Engineer: Which surface does the binder cover? The target is succinate-semialdehyde dehydrogenase from Reinekea forsetii, possibly just one domain, and the binder is a 63-residue minibinder.

Target: MTLATLVNVLKSTQNAVCQTAAAKLMLLHENSLDYDLHLRNANLSSMQIEHIAAAIQAIHSQGGPALHSVSLSYNKVSDQVMVSLVKRLPPTVTEVGLVQCGLSDLGGEALLAWAFGATKLQILCVEQNAFSQPLRAKFSALRQRRPGLLVVV

Starting binder: MSKKERKKIEKAYQKFKDEQGEKLYKKLMKSGKYSEWQADRIQAEFEKKLDKIFKKLMDLLDK

Backbone model:
């Protein structure tokens, strides 16, 4: 029930952003109720994103600390990876950053569908992706339906 | 302007934007005044403004 699985996955990347994130997680107090994971501009591969997502899911499934804020902004996140990723994000998430991730409508629709069910979500930043205007309108409509949710598209 | 030339200019612009956005982010974080979230938001807004200027310039080149 620790963050050890996620720390090990992050360390295995040998990526400076991931190493910094792992170090921050290792410094969390034993009694910490939540954690953040900001992996901005880390040049992550699809496989690395999938391994990270699996670790997040495992921590939640085992009753570990709650994931509060997650960002993969400025990483190439394919639509197929996004479809897989949204299945692994725990319901504890309140903040999601996915700026300039190379997403198109397939990934954006998957993310939107997840966001509708994400009752604790407070911030969703998804600008600078390749969404069609109809999809951008759907994200704006979500913002209007949930007054406590900031959606930037 | 040719289709090949347009793609080359767009690629150069994207590289420039990525470089300037990263420089801005690092400067904001080094200042100690901003959270990661705040720096991300400032970078994203800066890049949005650059995109608007670039679009206007590309429109002019097509006339």
């Amino acid at each position: 029930m620790t963050l050890a699985t996620l720390v090990n996955v992050l360390k295995s990347t040998q990526n400076a952003v991931c190493q910094t994130a792992a170090a921050k997680l290792m410094l969390l107090h034993e009694n910490s109720l939540d954690y953040d994971l900001h992996l901005r501009n880390a040049n992550l591969s699809s496989m690395q994103i999938e391994h990270i997502a699996a670790a997040i899911q495992a921590i939640h499934s085992q009753g570990g600390p709650a994931l509060h804020s997650v960002s993969l902004s400025y990483n190439k996140v394919s639509d197929q990876v996004m479809v897989s990723l949204v299945k692994r994000l725990p319901p504890t998430v309140t903040e999601v950053g996915l700026v300039q991730c190379g997403l198109s409508d397939l990934g954006g629709e998957a993310l939107l569908a997840w966001a509708f069910g994400a009752t604790k979500l407070q911030i969703l930043c998804v600008e600078q992706n390749a969404f069609s205007q109809p999809l951008r309108a759907k994200f704006s409509a979500l913002r209007q339906r949930r007054p406590g949710l900031l959606v930037v598209v | 302007m040719s289709k090949k030339e347009r793609k080359k200019i767009e690629k150069a612009y994207q590289k420039f934007k990525d470089e300037q956005g990263e420089k801005l982010y690092k400067k904001l974080m080094k200042s100690g005044k901003y959270s990661e979230w705040q720096a991300d938001r400032i970078q994203a807004e800066f890049e949005k403004k650059l995109d608007k200027i670039f679009k206007k310039l590309m429109d002019l080149l097509d006339k």

Analyst: It covers several strands and their adjoining loops, with a helix at the edge. The binder's second helix makes most contacts, helped by its first. Every structure and outcome here is computed, and no binding has been measured.

Engineer: Is the mutant with E22D and Q43E predicted to bind worse than the starting design?

Analyst: Yes, far worse. Originally, Glu22 in the binder's first helix forms a salt bridge with target Arg40 and a hydrogen bond with Asn41. Gln43, in the second helix, hydrogen-bonds to Arg40 and rests against target Tyr74. The mutant has no reliable placement, and neither mutation can be singled out.

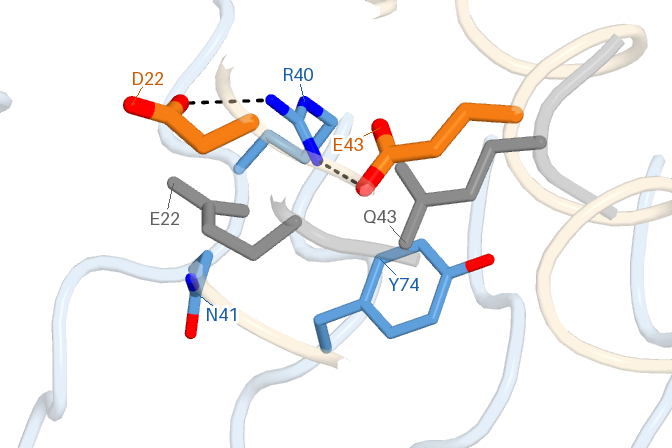
E22D and Q43E near target Arg40, Asn41 and Tyr74, with old side chains gray, new ones orange and target residues blue. In every panel, a dashed line is a polar contact in that particular model; a bond that most other predictions lack is treated as absent in the text.

Engineer: What happens to predicted affinity with E22D alone?

Analyst: It holds about steady. The shorter Asp22 still reaches target Arg40 and Asn41. That points to Q43E, or the combination, as the earlier problem. The starting design remains the current lead.

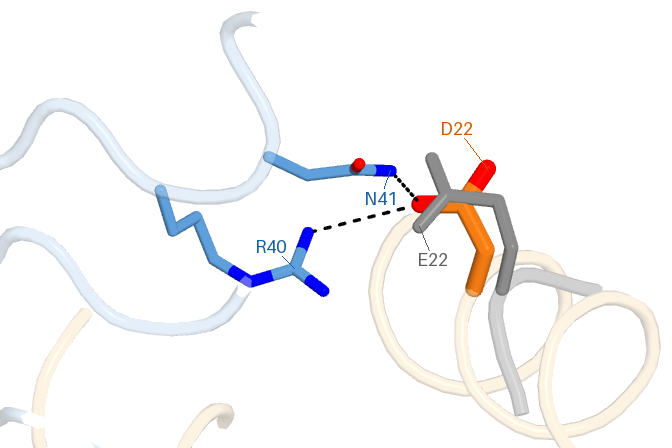
E22D beside target Arg40 and Asn41.

Engineer: Real talk, is M29E with Q43E bad news for binding?

Analyst: Yes, predicted binding suffers badly. Met29, in the binder's first helix, has no consistent target contact, and the mutant's position is uncertain. Both failed pairs share Q43E, which may suit these surroundings poorly, though it has a companion each time.

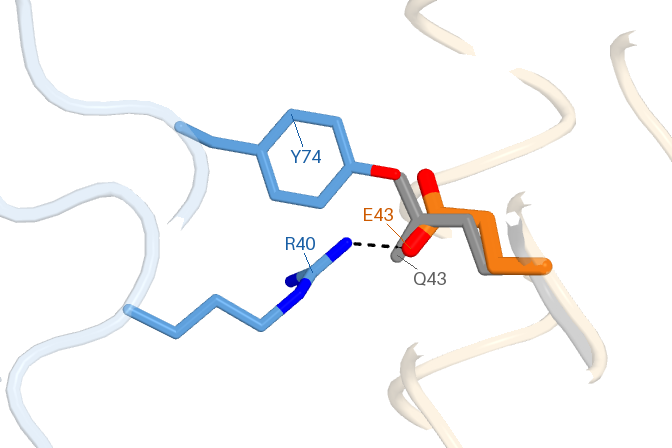
Q43E beside target Arg40 and Tyr74.

Engineer: Is the E36D and D40F mutant expected to be worse than the current lead?

Analyst: Yes, much worse. On the binder's second helix, Glu36 pairs with target Lys24 and hydrogen-bonds to His38, while Asp40 pairs with target Arg40. Shortening one acid and making the other aromatic could disrupt both salt bridges, but there is no dependable structure to confirm it.

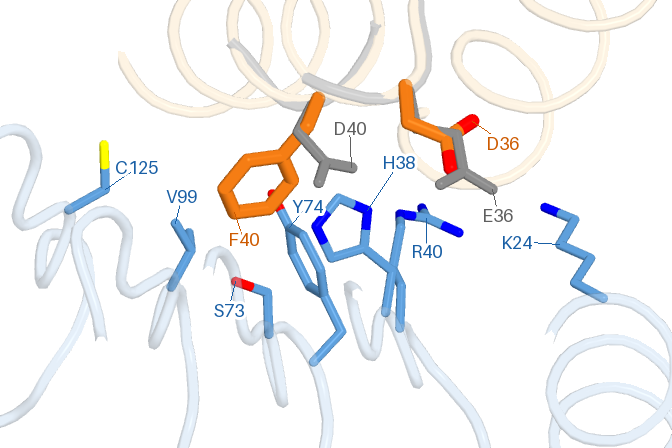
E36D and D40F overlaid on the lead's pose, near target Lys24, His38 and Arg40.

Engineer: How does modelled affinity respond to E36L with E47K?

Analyst: It falls. Leucine cannot form Glu36's salt bridge. Further along that helix, binder Glu47 lies against target Tyr74 and Gln128 and hydrogen-bonds to both, and lysine reverses its charge. Either could matter, and the mutant's placement is unresolved.

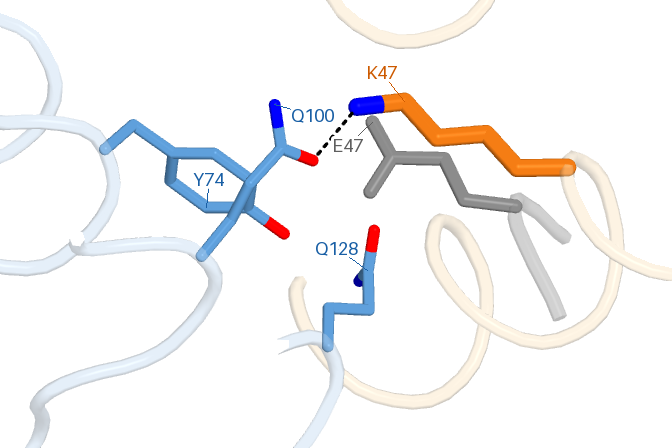
E47K near target Tyr74, Gln100 and Gln128.

Engineer: Is E22D with D40E bad news?

Analyst: No, good news: predicted binding rises, and this becomes the current lead. Binder Glu40 keeps the salt bridge to target Arg40 and adds a hydrogen bond to Ser73. Asp22 retains target Asn41 but loses its own bridge. Since E22D alone is neutral, the longer reach at position 40 probably helps.

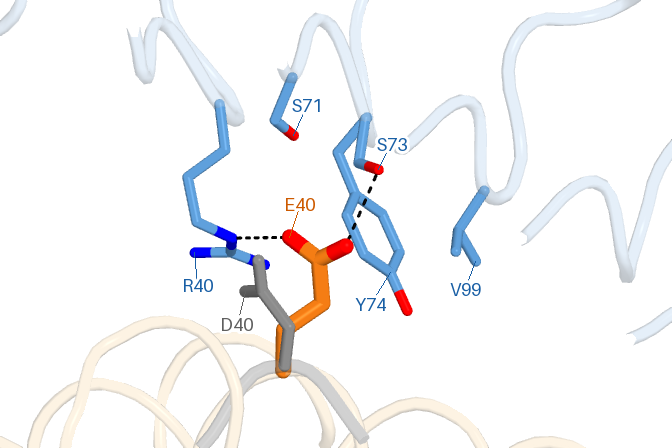
D40E among target Arg40, Ser71, Ser73, Tyr74 and Val99.

Engineer: Does the Q14P and R41Q mutant come out worse?

Analyst: Yes, far worse in the prediction, with no trustworthy pose. Binder Gln14 only grazes target Gln100, but proline could distort the first helix. Binder Arg41, on the second, lies against target Cys125 and Val152 and pairs with Glu127, an ionic bond glutamine cannot make. The two effects are inseparable here.

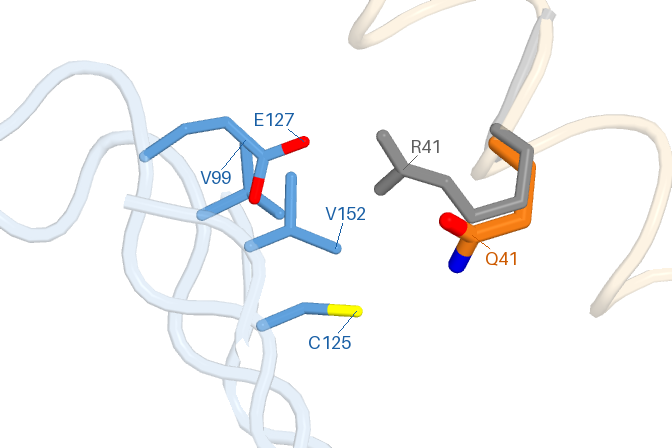
R41Q overlaid on the lead's pose, near target Cys125, Glu127 and Val152.

Engineer: What does E47H do to affinity?

Analyst: Predicted affinity drops. Binder Glu47 hydrogen-bonds to target Tyr74 and Gln128, and the histidine mutant finds no convincing placement. A shorter, stiffer ring may be unable to satisfy both partners.

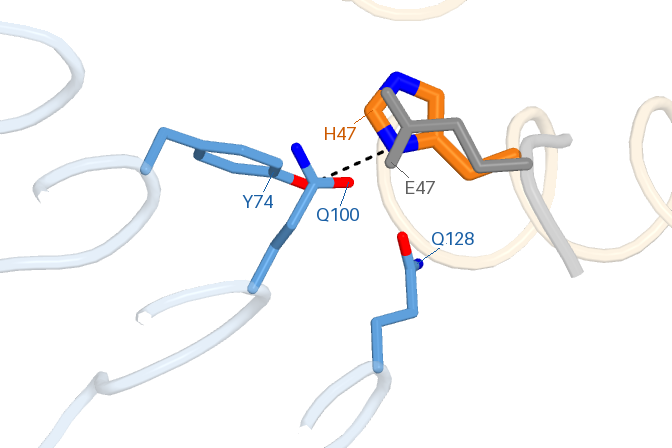
E47H near target Tyr74, Gln100 and Gln128.

Engineer: Does K17H with W37K spell trouble?

Analyst: Yes, computed binding suffers heavily. Lys17, in the binder's first helix, just brushes target Gln100 and Gln128, while Trp37, in the second, rests on target Cys125. Trading a broad ring for a flexible charged chain plausibly costs packing, but the pose is uncertain and K17H may contribute.

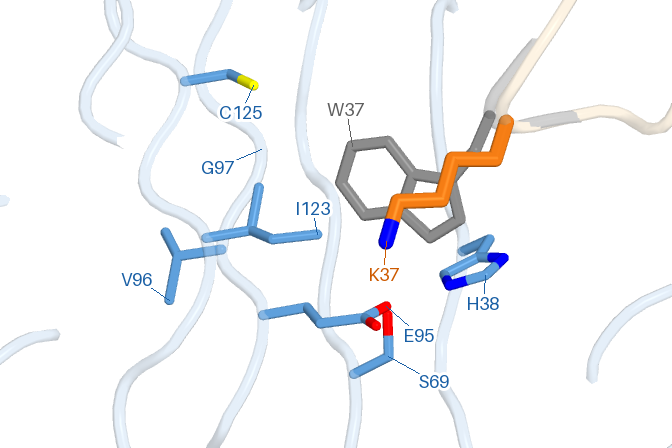
W37K overlaid on the lead's pose, near target Glu95, Ile123 and Cys125.

Engineer: Is the mutant carrying A44R and E47M worse than the current lead?

Analyst: Yes, it is predicted to be far worse, and cannot be placed reliably. Binder Ala44 sits against target Glu127, with a backbone hydrogen bond to Gln128, so arginine may be too bulky. Methionine also lacks the oxygens that Glu47 uses for hydrogen bonding. Either or both could be responsible.

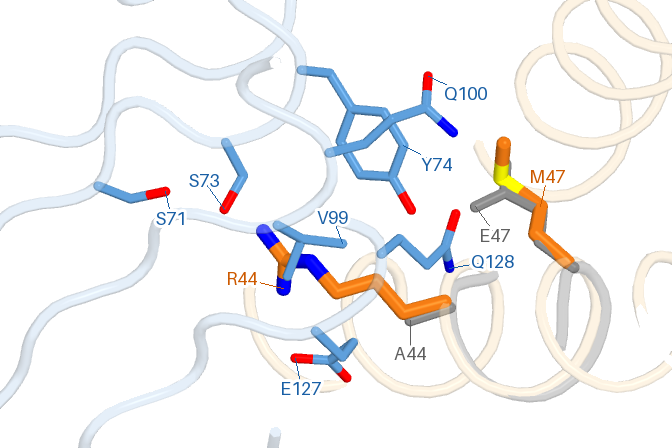
A44R and E47M overlaid on the lead's pose, near target Tyr74, Glu127 and Gln128.

Engineer: What happens to affinity when E5L is introduced?

Analyst: Modelled affinity is essentially unchanged. Position 5, early in the binder's first helix, has no lasting target contact as either glutamate or leucine. The mutation is not kept.

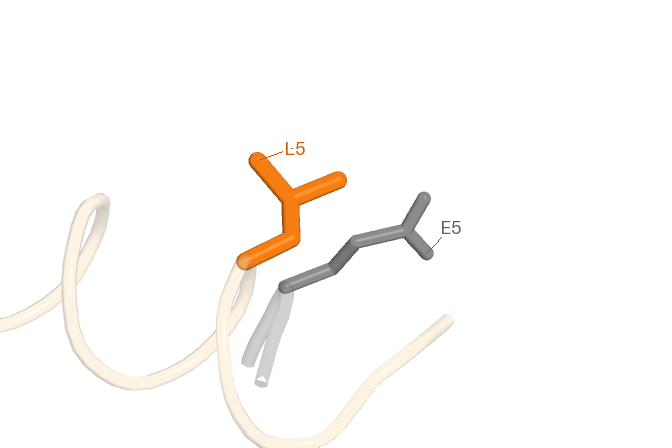
E5L, with no target residue close enough to draw.

Engineer: Real talk, do K7R and K48E hurt?

Analyst: No, predicted binding improves, and both join the current lead. Binder position 7 stays off the interface. Lys48, in the second helix, touches target Glu127, while Glu48 has no steady contact, so these sites don't explain the gain.

Elsewhere, binder Lys17 gains a hydrogen bond to target Gln128, Asp22 regains its bridge to Arg40, and Trp37 meets Glu95. Binder Glu40 loses its bridge to target Arg40, Glu36 its hydrogen bond to His38, and Ala44 its contact with Glu127. The interface seems to resettle, and neither mutation can take sole credit.

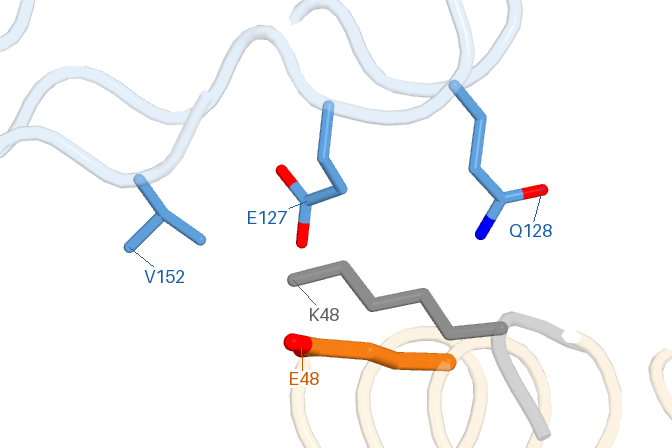
K48E near target Glu127, Gln128 and Val152.

Engineer: Is the E36Y mutant a worse binder?

Analyst: Yes, by the prediction. Tyr36 lies against target His38, Arg40 and Ser71 but gives up the salt bridge to Lys24. Binder Glu40 recovers its bridge to target Arg40, while Asp22 loses its own and Lys17 lets go of target Gln128. The added packing apparently fails to repay the lost polar contacts.

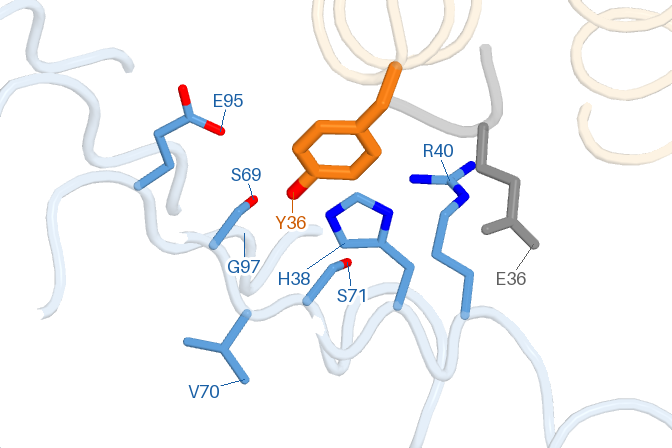
E36Y near target His38, Arg40 and Ser71.

Engineer: What happens to affinity with Q43E alone, on the current lead?

Analyst: Predicted affinity rises sharply, making this the current lead. Binder Glu43 turns the hydrogen bond with target Arg40 into a salt bridge and stays against Tyr74. Binder Glu36 also gains contact with target His38.

Both earlier mutants containing Q43E fare badly, so context seems to matter. They come from a design whose Asp40 already pairs with target Arg40. Here binder Glu40 does not, perhaps leaving room for another acid.

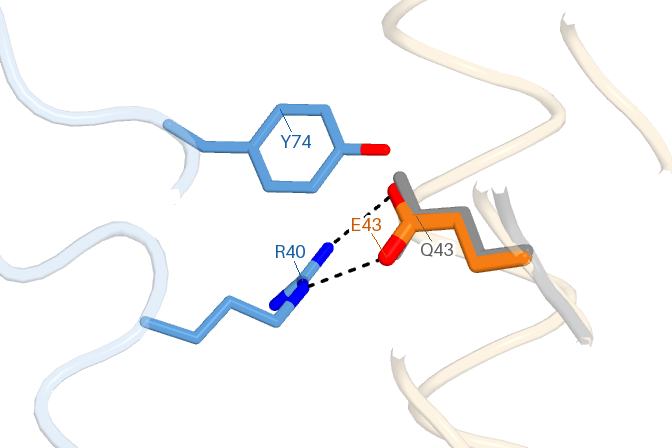
Q43E beside target Arg40 and Tyr74.

Engineer: Is E47Q with E48Y bad news?

Analyst: Yes, expected binding suffers greatly. Binder Gln47 keeps the hydrogen bonds to target Tyr74 and Gln128. Glu48 touches target Glu127 in the current lead, and Tyr48 loses that contact. Binder Glu40 also leaves target Ser73 and brushes Arg40. These shifts hardly explain so large a drop. Removing two negative charges might contribute.

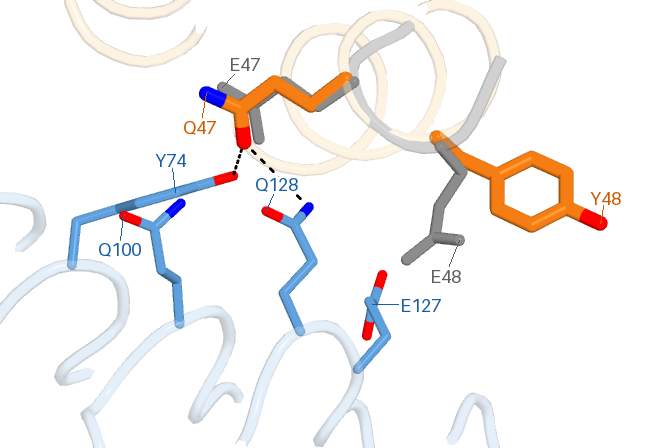
E47Q and E48Y near target Tyr74, Glu127 and Gln128.

Engineer: Is R41Q by itself worse than the current lead?

Analyst: Yes, far worse in the model, with no credible pose. Binder Arg41 rests on target Cys125 and pairs with Glu127, whereas glutamine is shorter and neutral. The loss needs no accompanying proline, which suggests that arginine's charge, reach or both are important.

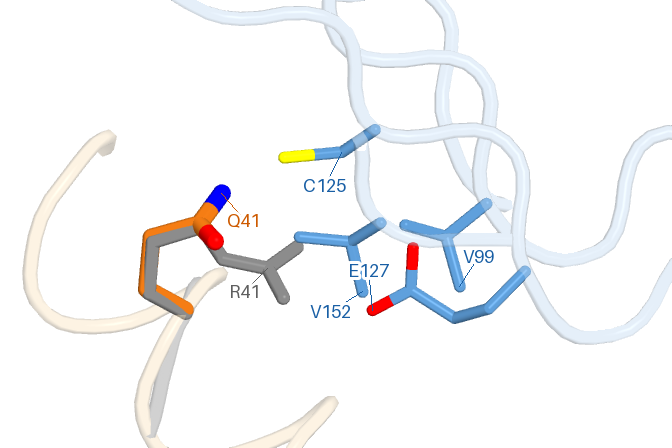
R41Q overlaid on the lead's pose, near target Val99, Cys125 and Glu127.

Engineer: Where does affinity go with K17H and W37Q?

Analyst: Steeply down, as predicted for a mutant whose placement is unclear. Binder Lys17 now hydrogen-bonds to target Gln128, and Trp37 spreads across target Glu95, Val96, Gly97 and Ile123. Glutamine probably cannot cover that strand surface, but K17H again prevents a clean attribution.

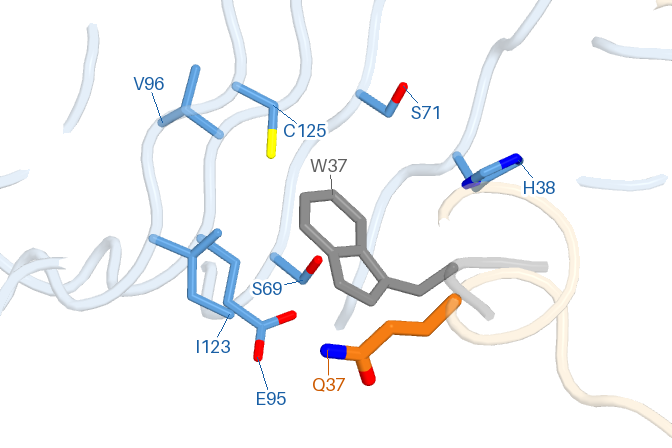
W37Q overlaid on the lead's pose, near target Glu95, Val96 and Ile123.

Engineer: Real talk, is W37L bad for binding?

Analyst: Yes, predicted binding weakens. Leu37 still touches target Glu95 and Ile123 but misses Val96 and Gly97. Binder Arg41 also loses its bridge to target Glu127, despite some new contacts from binder Glu36, Glu40 and Ala44. Hydrophobicity alone seems insufficient without tryptophan's breadth.

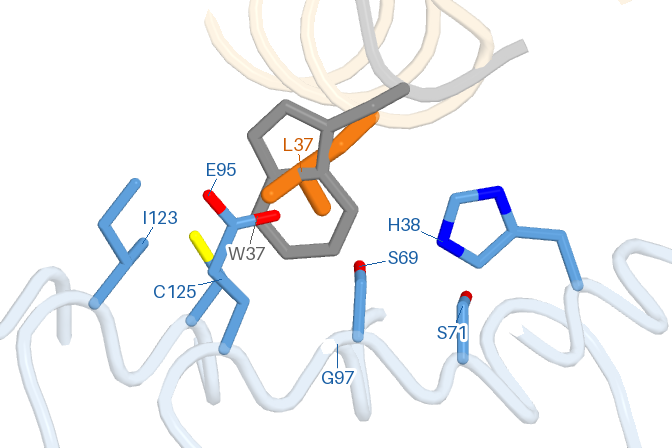
W37L near target Glu95, Gly97 and Ile123.

Engineer: Which design is best overall?

Analyst: The one carrying K7R, E22D, D40E, Q43E and K48E. It has a confidently modelled interface and is predicted to bind far better than the start.

Final binder: MSKKERRKIEKAYQKFKDEQGDKLYKKLMKSGKYSEWQAERIEAEFEEKLDKIFKKLMDLLDK

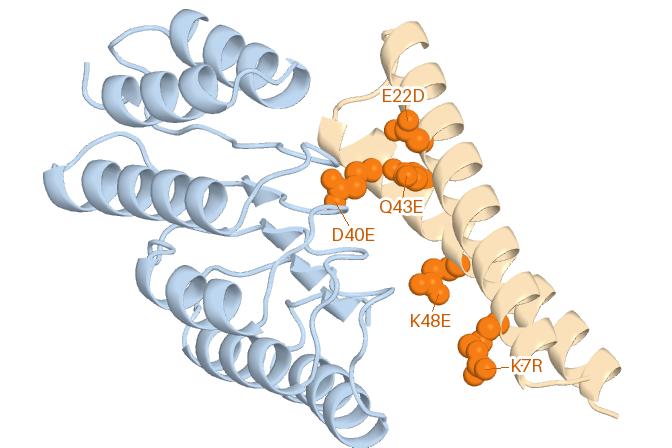
The final complex, with the target pale blue, the binder pale orange and side chains that differ from the start as orange spheres.

Engineer: So what does this target want from a binder?

Analyst: The predictions favor a second helix with a broad aromatic, Trp37, over the target's strands, and a long cation, Arg41, facing target Glu127. Around them they favor glutamates: binder Glu36 for target Lys24, Glu40 for Ser71 and Ser73, Glu43 for Arg40, and Glu47 for Tyr74 and Gln128. Glu43's benefit appears only with the other mutations in place. Small Ala44 fits against target Val99, though it is never varied alone.

From the binder's first helix, Asp22 and Tyr25 also engage target Arg40, while Lys17 and Asp18 hydrogen-bond to target Gln128 and Gln100, respectively.

The predictions argue against shrinking Trp37, neutralizing Arg41, or replacing Glu36 with tyrosine or Glu47 with histidine. They also caution against dismissing a mutation because it fares poorly in a pair or on a different background.